Mutating a minibinder against an Alkalicoccus DUF192 protein

The starting design is a helical minibinder of 82 residues, lying across a DUF192 domain-containing protein from Alkalicoccus.

Target sequence: MEQLPIRLADTFGSRFKGLMFVPEVTEALWITPCNSIHMFFMRTSIDVLFLDASQQIIAVKEEVKPWRLILPVKHAKSVVELPPGFVERNGVSPGSRVSIQKGFLHVDEA

Starting binder: DDEDFRERAERALDELLEEYDRHNEDAVEEAVRRLERVGRGRSRSQRRQLAAITRTLREGARDAAQTEEVRDQAERILAASQ

Co-folded model of the target and the binder:
Amino acid sequence: MEQLPIRLADTFGSRFKGLMFVPEVTEALWITPCNSIHMFFMRTSIDVLFLDASQQIIAVKEEVKPWRLILPVKHAKSVVELPPGFVERNGVSPGSRVSIQKGFLHVDEA
Amino acid sequence: DDEDFRERAERALDELLEEYDRHNEDAVEEAVRRLERVGRGRSRSQRRQLAAITRTLREGARDAAQTEEVRDQAERILAASQ
């Protein structure tokens, strides 16, 4: 899997801003708590992972376009926002578990 | 133009979100007014974009996550990570 830096957004301000105004997404953002997405002022599409309380992927949305909304996803407790196409390029799927390893995104495939 | 609008909107939004995180209600209200002023002389579309931010923030503030739940989730992520 591609090496991708990742950081945590866990304050209201950081969760709301997300990747707004960013012209090129070069790192993942793990937003917690979070169960929905707004794409206000997004300058690019993104891939989105919805995670449960155990950090297991329960929904994947690929290439979410600017100015779209994703309504609350049942059982989602956090979200990971990714560069567009990352999910397809790396074979990321529901059922896998997400973690941060030495500042990088890690996805356990089993 | 569009770049100037985005830069001003981002600056105003950053100030607003910072005041939200400080829980300073008077400063939040002032920062909302500053964000709205970014729309003066702008297109209807740009003003709608700013209005979407303020509407979503007000709705989110009413549904703000519980402080204990926020700490629990962040701790679980950090504990499972290196």
């Amino acid at each position: 899997m591609e090496q991708l830096p990742i950081r945590l957004a866990d304050t209201f301000g950081s969760r709301f801003k997300g990747l707004m105004f960013v012209p090129e997404v070069t790192e993942a953002l793990w937003i917690t708590p979070c169960n929905s997405i707004h794409m206000f002022f997004m300058r690019t599409s993104i891939d989105v992972l919805f995670l449960d309380a155990s950090q297991q992927i329960i929904a994947v949305k690929e290439e979410v376009k600017p100015w779209r909304l994703i309504l609350p996803v049942k059982h989602a407790k956090s979200v990971v926002e990714l560069p567009p196409g990352f999910v397809e390029r790396n074979g990321v799927s529901p059922g896998s578990r997400v973690s941060i390893q030495k500042g990088f995104l890690h996805v356990d495939e089993a | 133009d569009d770049e100037d609008f985005r830069e001003r909107a981002e600056r105003a939004l950053d100030e607003l979100l910072e005041e939200y995180d400080r829980h300073n209600e008077d400063a939040v209200e002032e920062a909302v007014r500053r964000l709205e002023r970014v729309g003066r002389g702008r297109s209807r579309s740009q003003r709608r974009q700013l209005a979407a931010i303020t509407r979503t923030l007000r709705e989110g503030a009413r549904d703000a996550a519980q402080t204990e739940e926020v700490r629990d989730q962040a701790e679980r992520i950090l504990a499972a990570s290196q």

Binder helices 1 and 3 cover a hydrophobic face formed by target F12, F16, M20, F21, F40 and F41, while binder E10 and D14 pair with target K17. Helix 4 and the tail reach the target's strands. All structures and binding changes here are computed predictions, not observations. Each round mutates the current lead, and residues are the binder's unless marked as the target's.

Round 1. The binder is changed by L to F at position 17, A to N at 52, A to R at 65 and A to S at 80. What follows is a large predicted impairment of binding. No reliable pose emerges. L17 normally fits against target G13, F16 and K17, where a rigid ring may be too bulky.

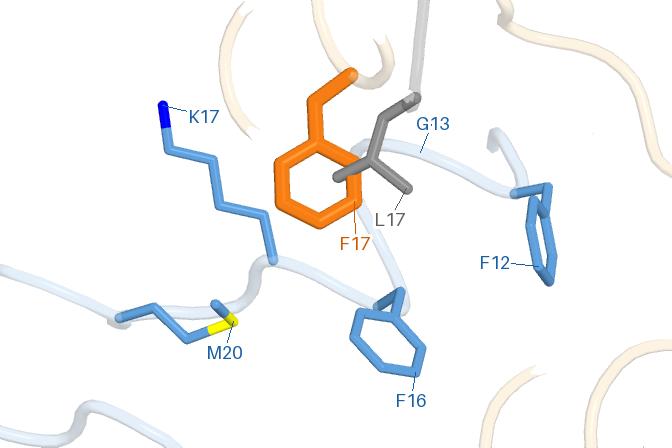
L to F at 17 near target G13, F16 and K17, with the old side chain gray, the new one orange and target residues blue. Throughout, dashed lines are the polar contacts of just the one model drawn; the text goes by what most predictions agree on, which may be fewer bonds.

Round 2. The sequence containing E to A at position 10, L to K at 50 and A to M at 52 is predicted to bind far more loosely. It has no dependable placement. Alanine cannot keep the salt bridge to target K17, and lysine brings charge where L50 meets target F41; either could contribute.

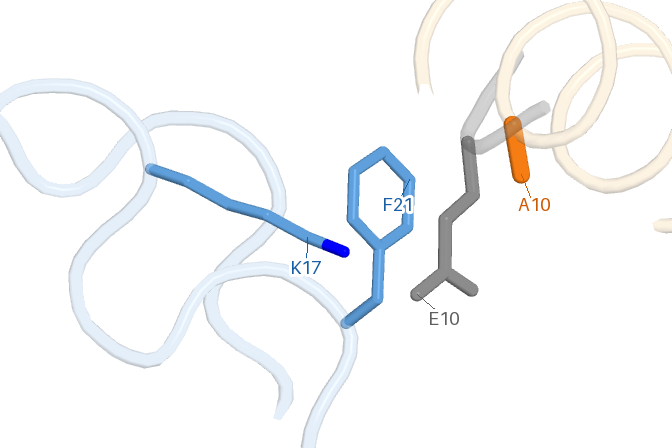
E to A at 10, overlaid on the earlier pose, with target K17 and F21.

Round 3. Carrying R to E at position 6, E to R at 10 and I to V at 77, the binder forms a weaker predicted interaction than the current lead. E6 touches target F21 and F41, but R10 loses the K17 salt bridge and V77 leaves target L8, W30, T32 and Q55. The tail's hydrogen bonds to target I100 also disappear. Which change matters is unresolved.

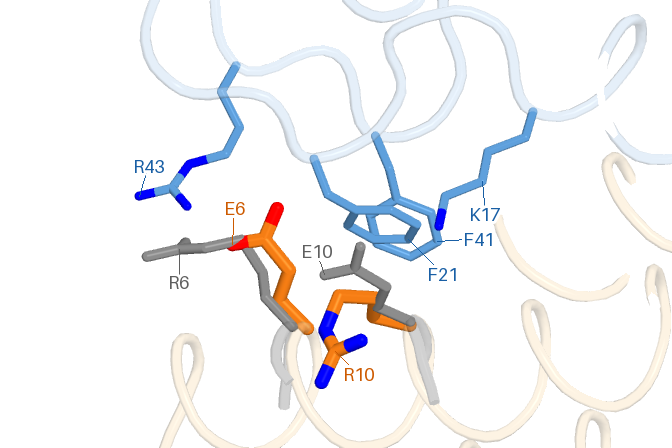
R to E at 6 and E to R at 10, with target K17, F21, F41 and R43.

Round 4. Mutating E to W at position 3, F to Q at 5, L to A at 13 and A to I at 80 probably impairs binding severely. The model cannot place this variant reliably. F5 covers target F41 and L13 covers target M20 and F21, so a polar glutamine and a short alanine plausibly leave that greasy surface poorly matched.

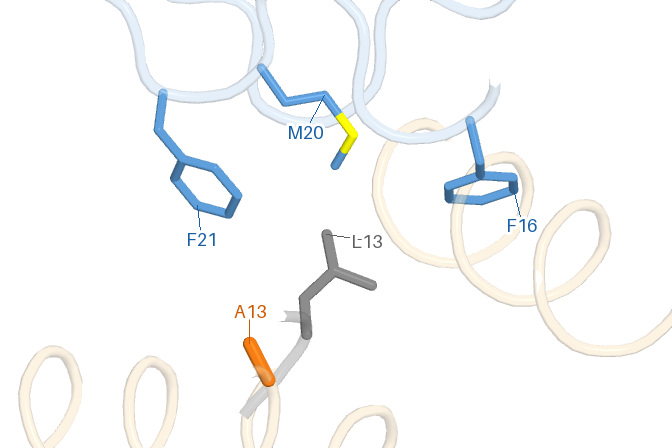
L to A at 13, overlaid on the earlier pose, with target F16, M20 and F21.

Round 5. With E to A at position 10, Q to F at 49 and L to V at 50, the binder's hold is expected to loosen greatly. The docking is uncertain. Phenylalanine might seem suited to target F41 and W67, but it arrives with a shorter neighbor and no salt bridge from position 10, so it cannot be judged alone.

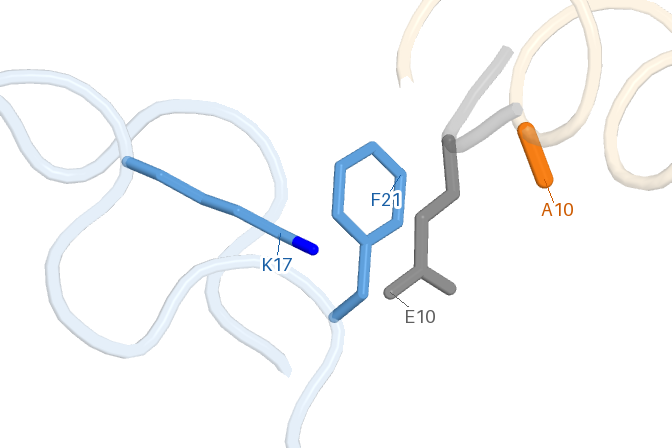
E to A at 10, superimposed on the earlier pose, beside target K17 and F21.

Round 6. The binder takes Q to K at position 49, I to L at 53, G to W at 60 and Q to L at 66. The predicted result is enhanced binding, and all four are carried forward. Where glycine made no lasting contact, W60 meets target F12, R15, F16 and H38. L53 adds target F40 to F16 and F41, K49 keeps target W67 but leaves F41, and L66 stays off the interface. Fuller coverage of the aromatic face is the likely explanation, though no mutation is isolated.

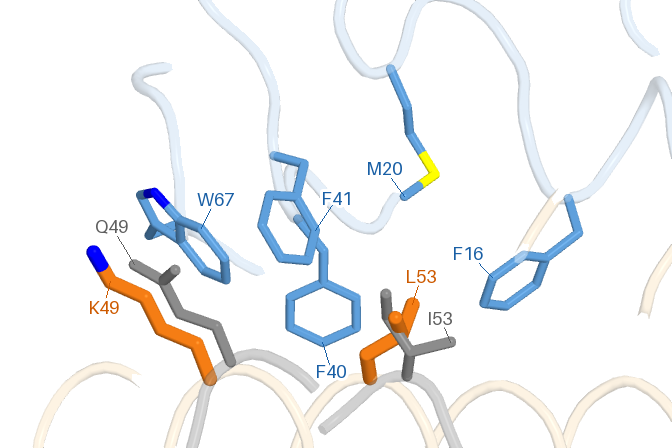
I to L at 53 and Q to K at 49, with target F16, F40, F41 and W67.

Round 7. The sequence with Y to L at position 20, L to Y at 53 and Q to E at 82 binds much more loosely in the model. No trustworthy complex forms. Position 20 gives up its ring against target F12, and tyrosine may crowd the space that L53 fills among target F16, F40 and F41.

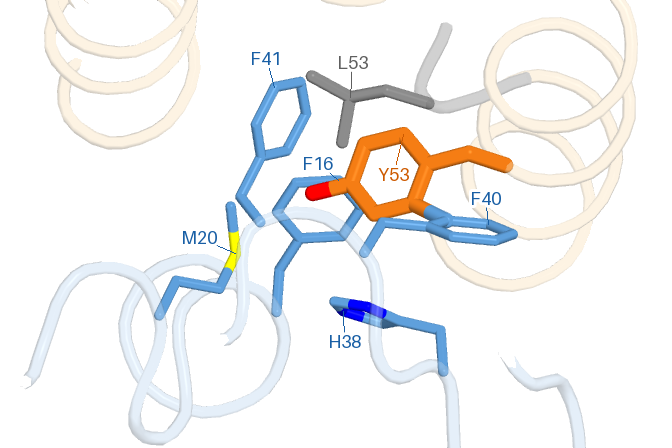
L to Y at 53, with target F16, F40 and F41.

Round 8. With R to E at position 6, K to R at 49 and S to A at 81, the modelled interaction is far weaker than the current lead's. Yet E6 turns a like-charge encounter with target R43 into a salt bridge, and R49 still touches target W67. A81 lacks the hydroxyl that bonds to the backbone of target I100, which may matter, but the contacts hardly explain so large a drop.

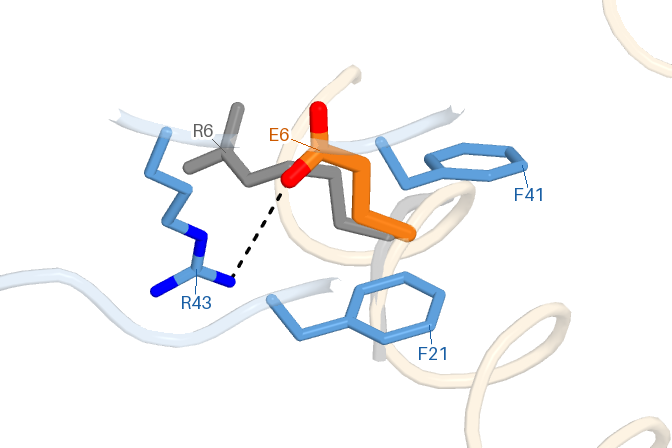
R to E at 6, with target F21, F41 and R43.

Round 9. Changing E to D at position 10, D to E at 14, K to M at 49 and T to F at 56 probably harms binding greatly. D10 keeps its salt bridge to target K17, but E14 does not. M49 adds target F41, F56 trades target H38 for L69, and L17 slips off target F12 and F16. The new hydrophobic contacts may come at the cost of helix 1's seating.

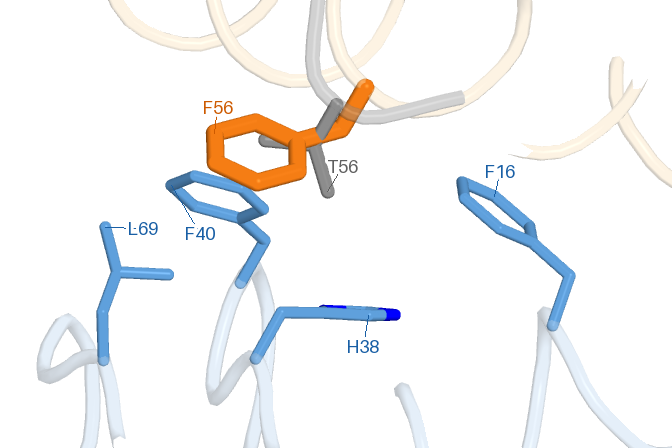
T to F at 56, with target F16, H38, F40 and L69.

Round 10. Given R to L at position 6, L to R at 13 and Q to L at 73, the predicted grip loosens sharply. There is no credible pose. Arginine puts a charge where L13 rests on target M20, a plausible mismatch, while position 73 loses its polar group beside target K77.

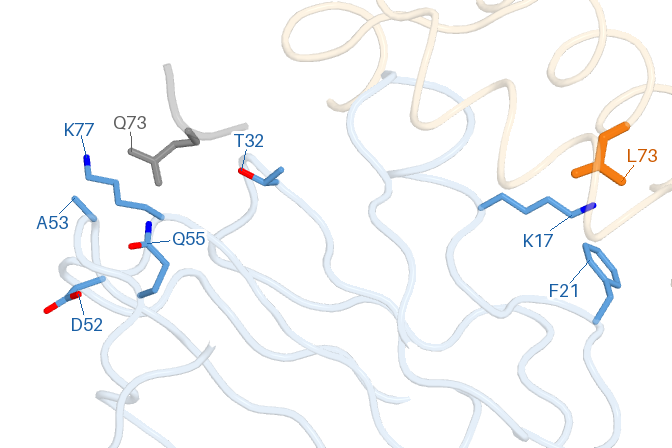
Q to L at 73, overlaid on the earlier pose, with target T32, Q55 and K77.

Round 11. The binder receives L to F at position 57, D to A at 63 and R to E at 76. Predicted binding is enhanced, and this becomes the current lead. L57 touched only target F16, whereas F57 spans F12 and F16, and T56 regains F16 too. A63 makes no lasting contact and E76 only grazes target A53 and Q55. Aromatic packing is the natural inference, although the other two mutations could help indirectly.

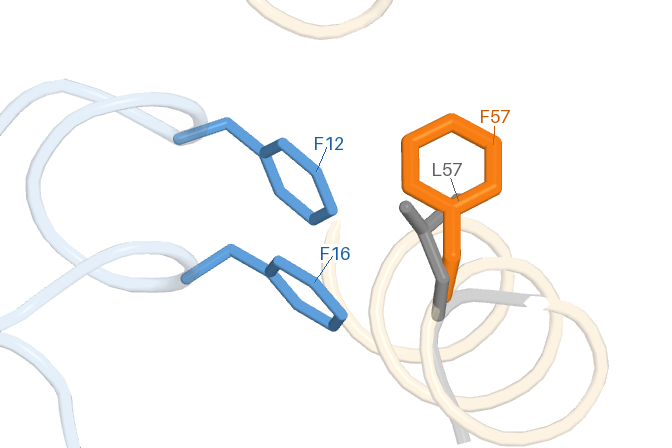
L to F at 57, with target F12 and F16.

Round 12. The sequence containing A to N at position 52, F to G at 57 and Q to L at 73 is computed to bind far less tightly. Its position on the target is unresolved. Glycine removes the ring against target F12 and F16 and tends to destabilize helices, while asparagine puts a polar group against target F40.

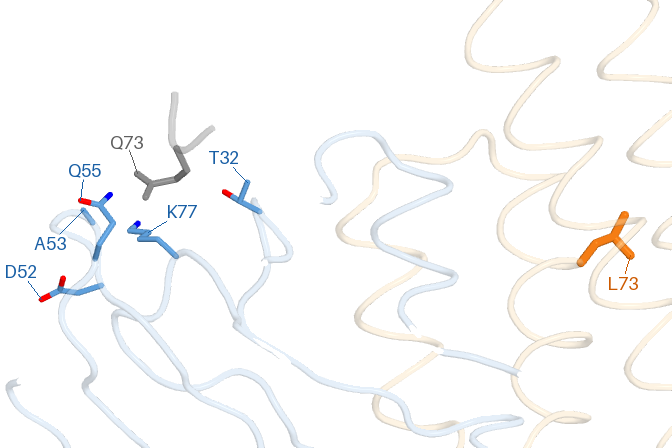
Q to L at 73, superimposed on the earlier pose, near target A53, Q55 and K77.

Round 13. Carrying R to A at position 6, A to V at 9 and T to L at 54, the binder forms a stronger predicted interaction than the current lead, and replaces it. A6 still touches target F41 but no longer holds a positive charge near target R43. V9 offers F41 a larger hydrophobic side chain, and L54 stays out of contact. Less repulsion and snugger packing may both contribute.

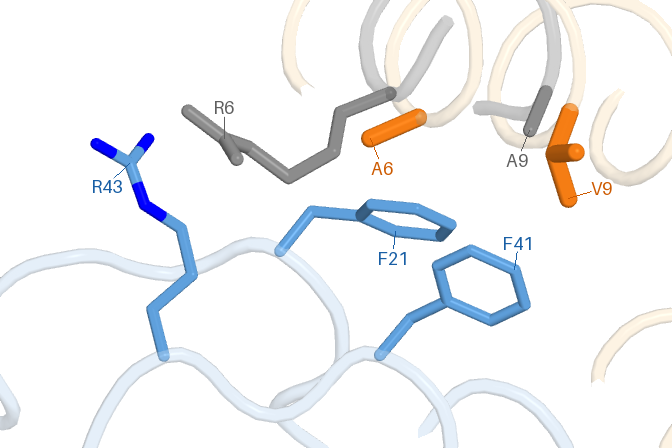
R to A at 6 and A to V at 9, with target F21, F41 and R43.

Round 14. Mutating E to R at position 3, E to R at 10 and I to V at 77 probably makes little difference to binding, and the current lead stays. Position 3 is out of contact either way. R10 keeps target F21 but faces target K17 with a like charge, and V77 again leaves the strands. The contacts do not explain this tolerance, but it suggests that neither the E10 salt bridge nor the I77 packing is indispensable here.

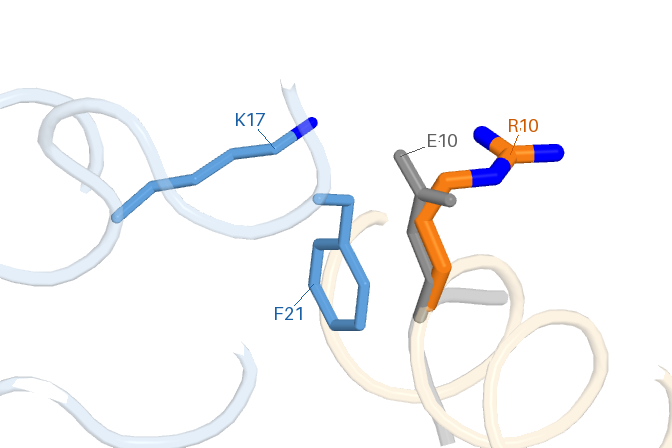
E to R at 10, with target K17 and F21.

Round 15. With E to F at position 10, F to L at 57 and Q to S at 82, the hold is predicted to loosen markedly. F10 keeps target F21 but loses K17, and the smaller L57 still touches target F12 and F16. S82 keeps the backbone bond to target I100 and swaps the one to K102 for a hydrogen bond to Q101. These modest shifts do not clearly account for the drop.

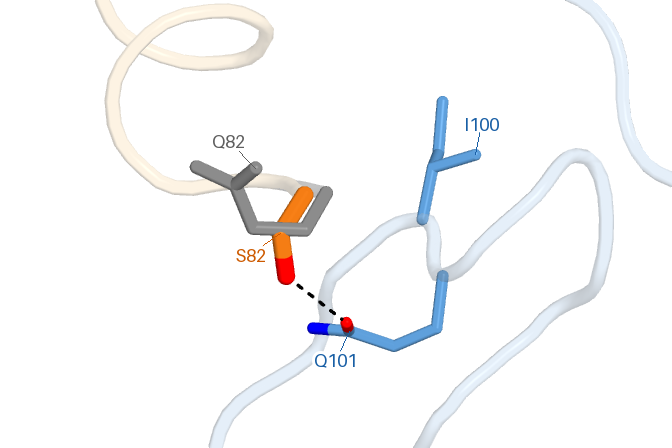
Q to S at 82, with target I100 and Q101.

Round 16. The binder is altered by E to A at position 10, L to K at 53 and F to M at 57. A severe impairment of binding is predicted. No convincing pose is found. Lysine would bury a charge among target F16, F40 and F41, the likeliest difficulty, and methionine gives up the aromatic ring next door.

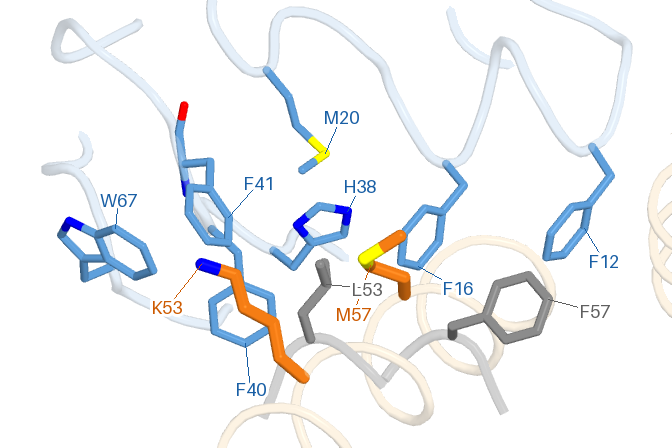
F to M at 57 and L to K at 53, overlaid on the earlier pose, with target F12, F16, F40 and F41.

Round 17. The sequence with A to G at position 6, L to K at 17 and D to P at 21 is expected to bind much more loosely. It cannot be docked with confidence. Glycine and proline both disfavor helices, and proline cannot reproduce D21's hydrogen bonds to the backbone of target F12 and G13. Lysine also brings charge against target F16 and K17.

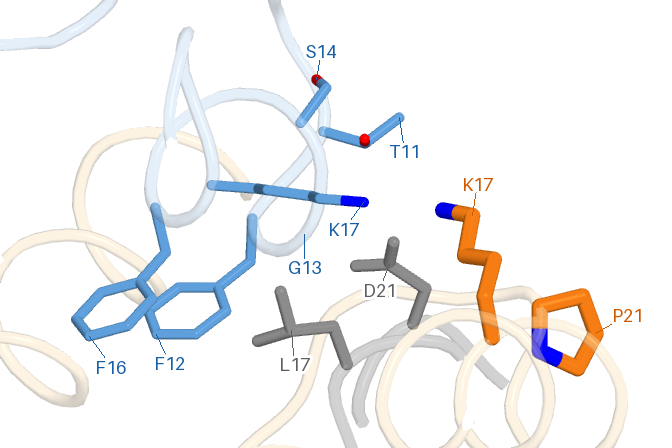
L to K at 17 and D to P at 21, overlaid on the earlier pose, with target F12, G13, F16 and K17.

Round 18. Bearing L to Y at position 17, Y to I at 20, D to Y at 21 and F to V at 57, the binder forms a far weaker modelled interaction than the current lead. The pose is unreliable. Every mutation touches the neighborhood of target F12, and the tyrosines may overfill it while isoleucine and valine withdraw rings from it.

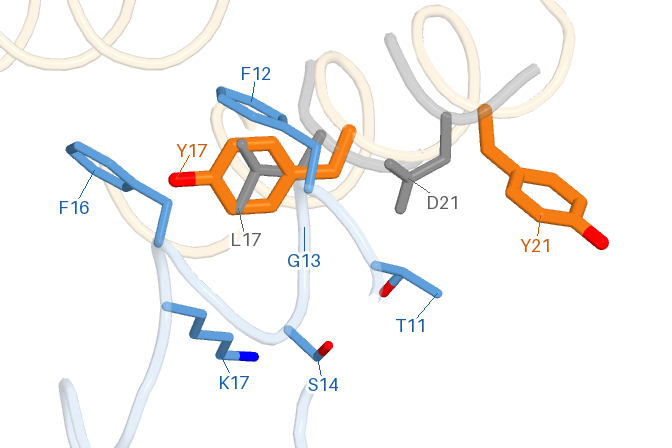
L to Y at 17 and D to Y at 21, with target F12, G13, F16 and K17.

Round 19. Changing A to K at position 6, L to F at 13, D to L at 14 and Q to N at 82 probably impairs binding badly. K6 stays on target F41, and F13 and L14 both reach target F21. However, both salt bridges to target K17 vanish, N82 loses its backbone bonds to the target, and L17 leaves target F12. The added hydrophobic contact apparently cannot compensate.

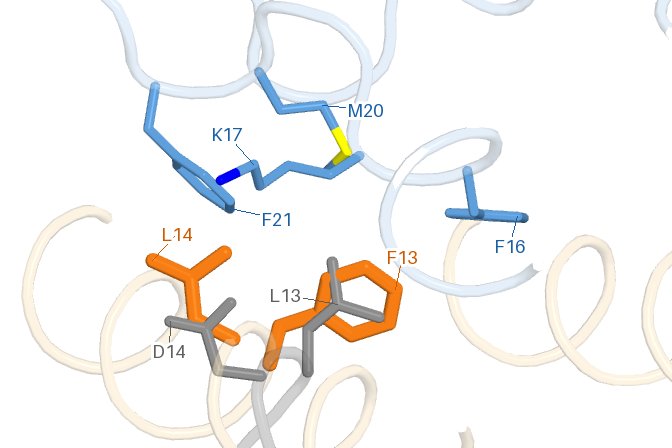
L to F at 13 and D to L at 14, with target F16, K17, M20 and F21.

The best design is the round 13 lead, which combines the mutations of rounds 6, 11 and 13. It has a confidently modelled interface and is predicted to bind far better than the start.

Final binder: DDEDFAERVERALDELLEEYDRHNEDAVEEAVRRLERVGRGRSRSQRRKLAALLRTFREWARAAALTEEVRDQAEEILAASQ

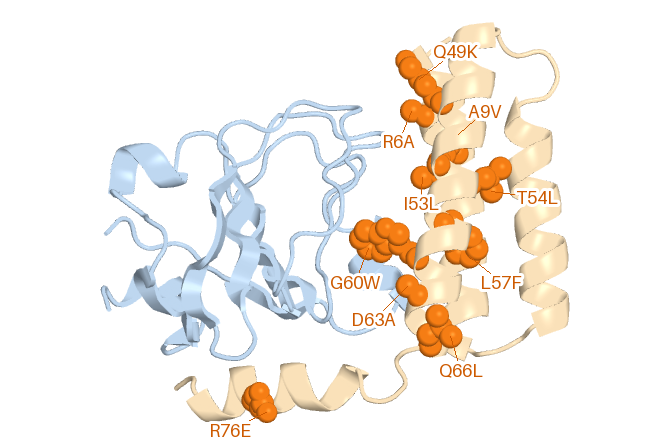
The final complex, with the target pale blue, the binder pale orange and side chains that differ from the start as orange spheres.

The predictions favor close hydrophobic coverage of the target's phenylalanines. On helix 3, that means aromatic W60 and F57 over target F12 and F16, leucine at 53 among target F16, F40 and F41, and small A52 and T56 against target F40. On helix 1, F5, A6 and V9 cover target F41, leucines at 13 and 17 cover target F16, and Y20 meets target F12.

Around this core, the favored design keeps D21 bonded to the target backbone, acids at 10 and 14 beside target K17, and S81 and Q82 bonded to the backbone around target I100. E10 and I77 appear negotiable. The predictions argue against charge at 13, 17 or 53, larger rings at those same positions, shrinking 57, and glycine or proline in the contacting helices. Since mutations always came in groups, these preferences are inferences from combinations.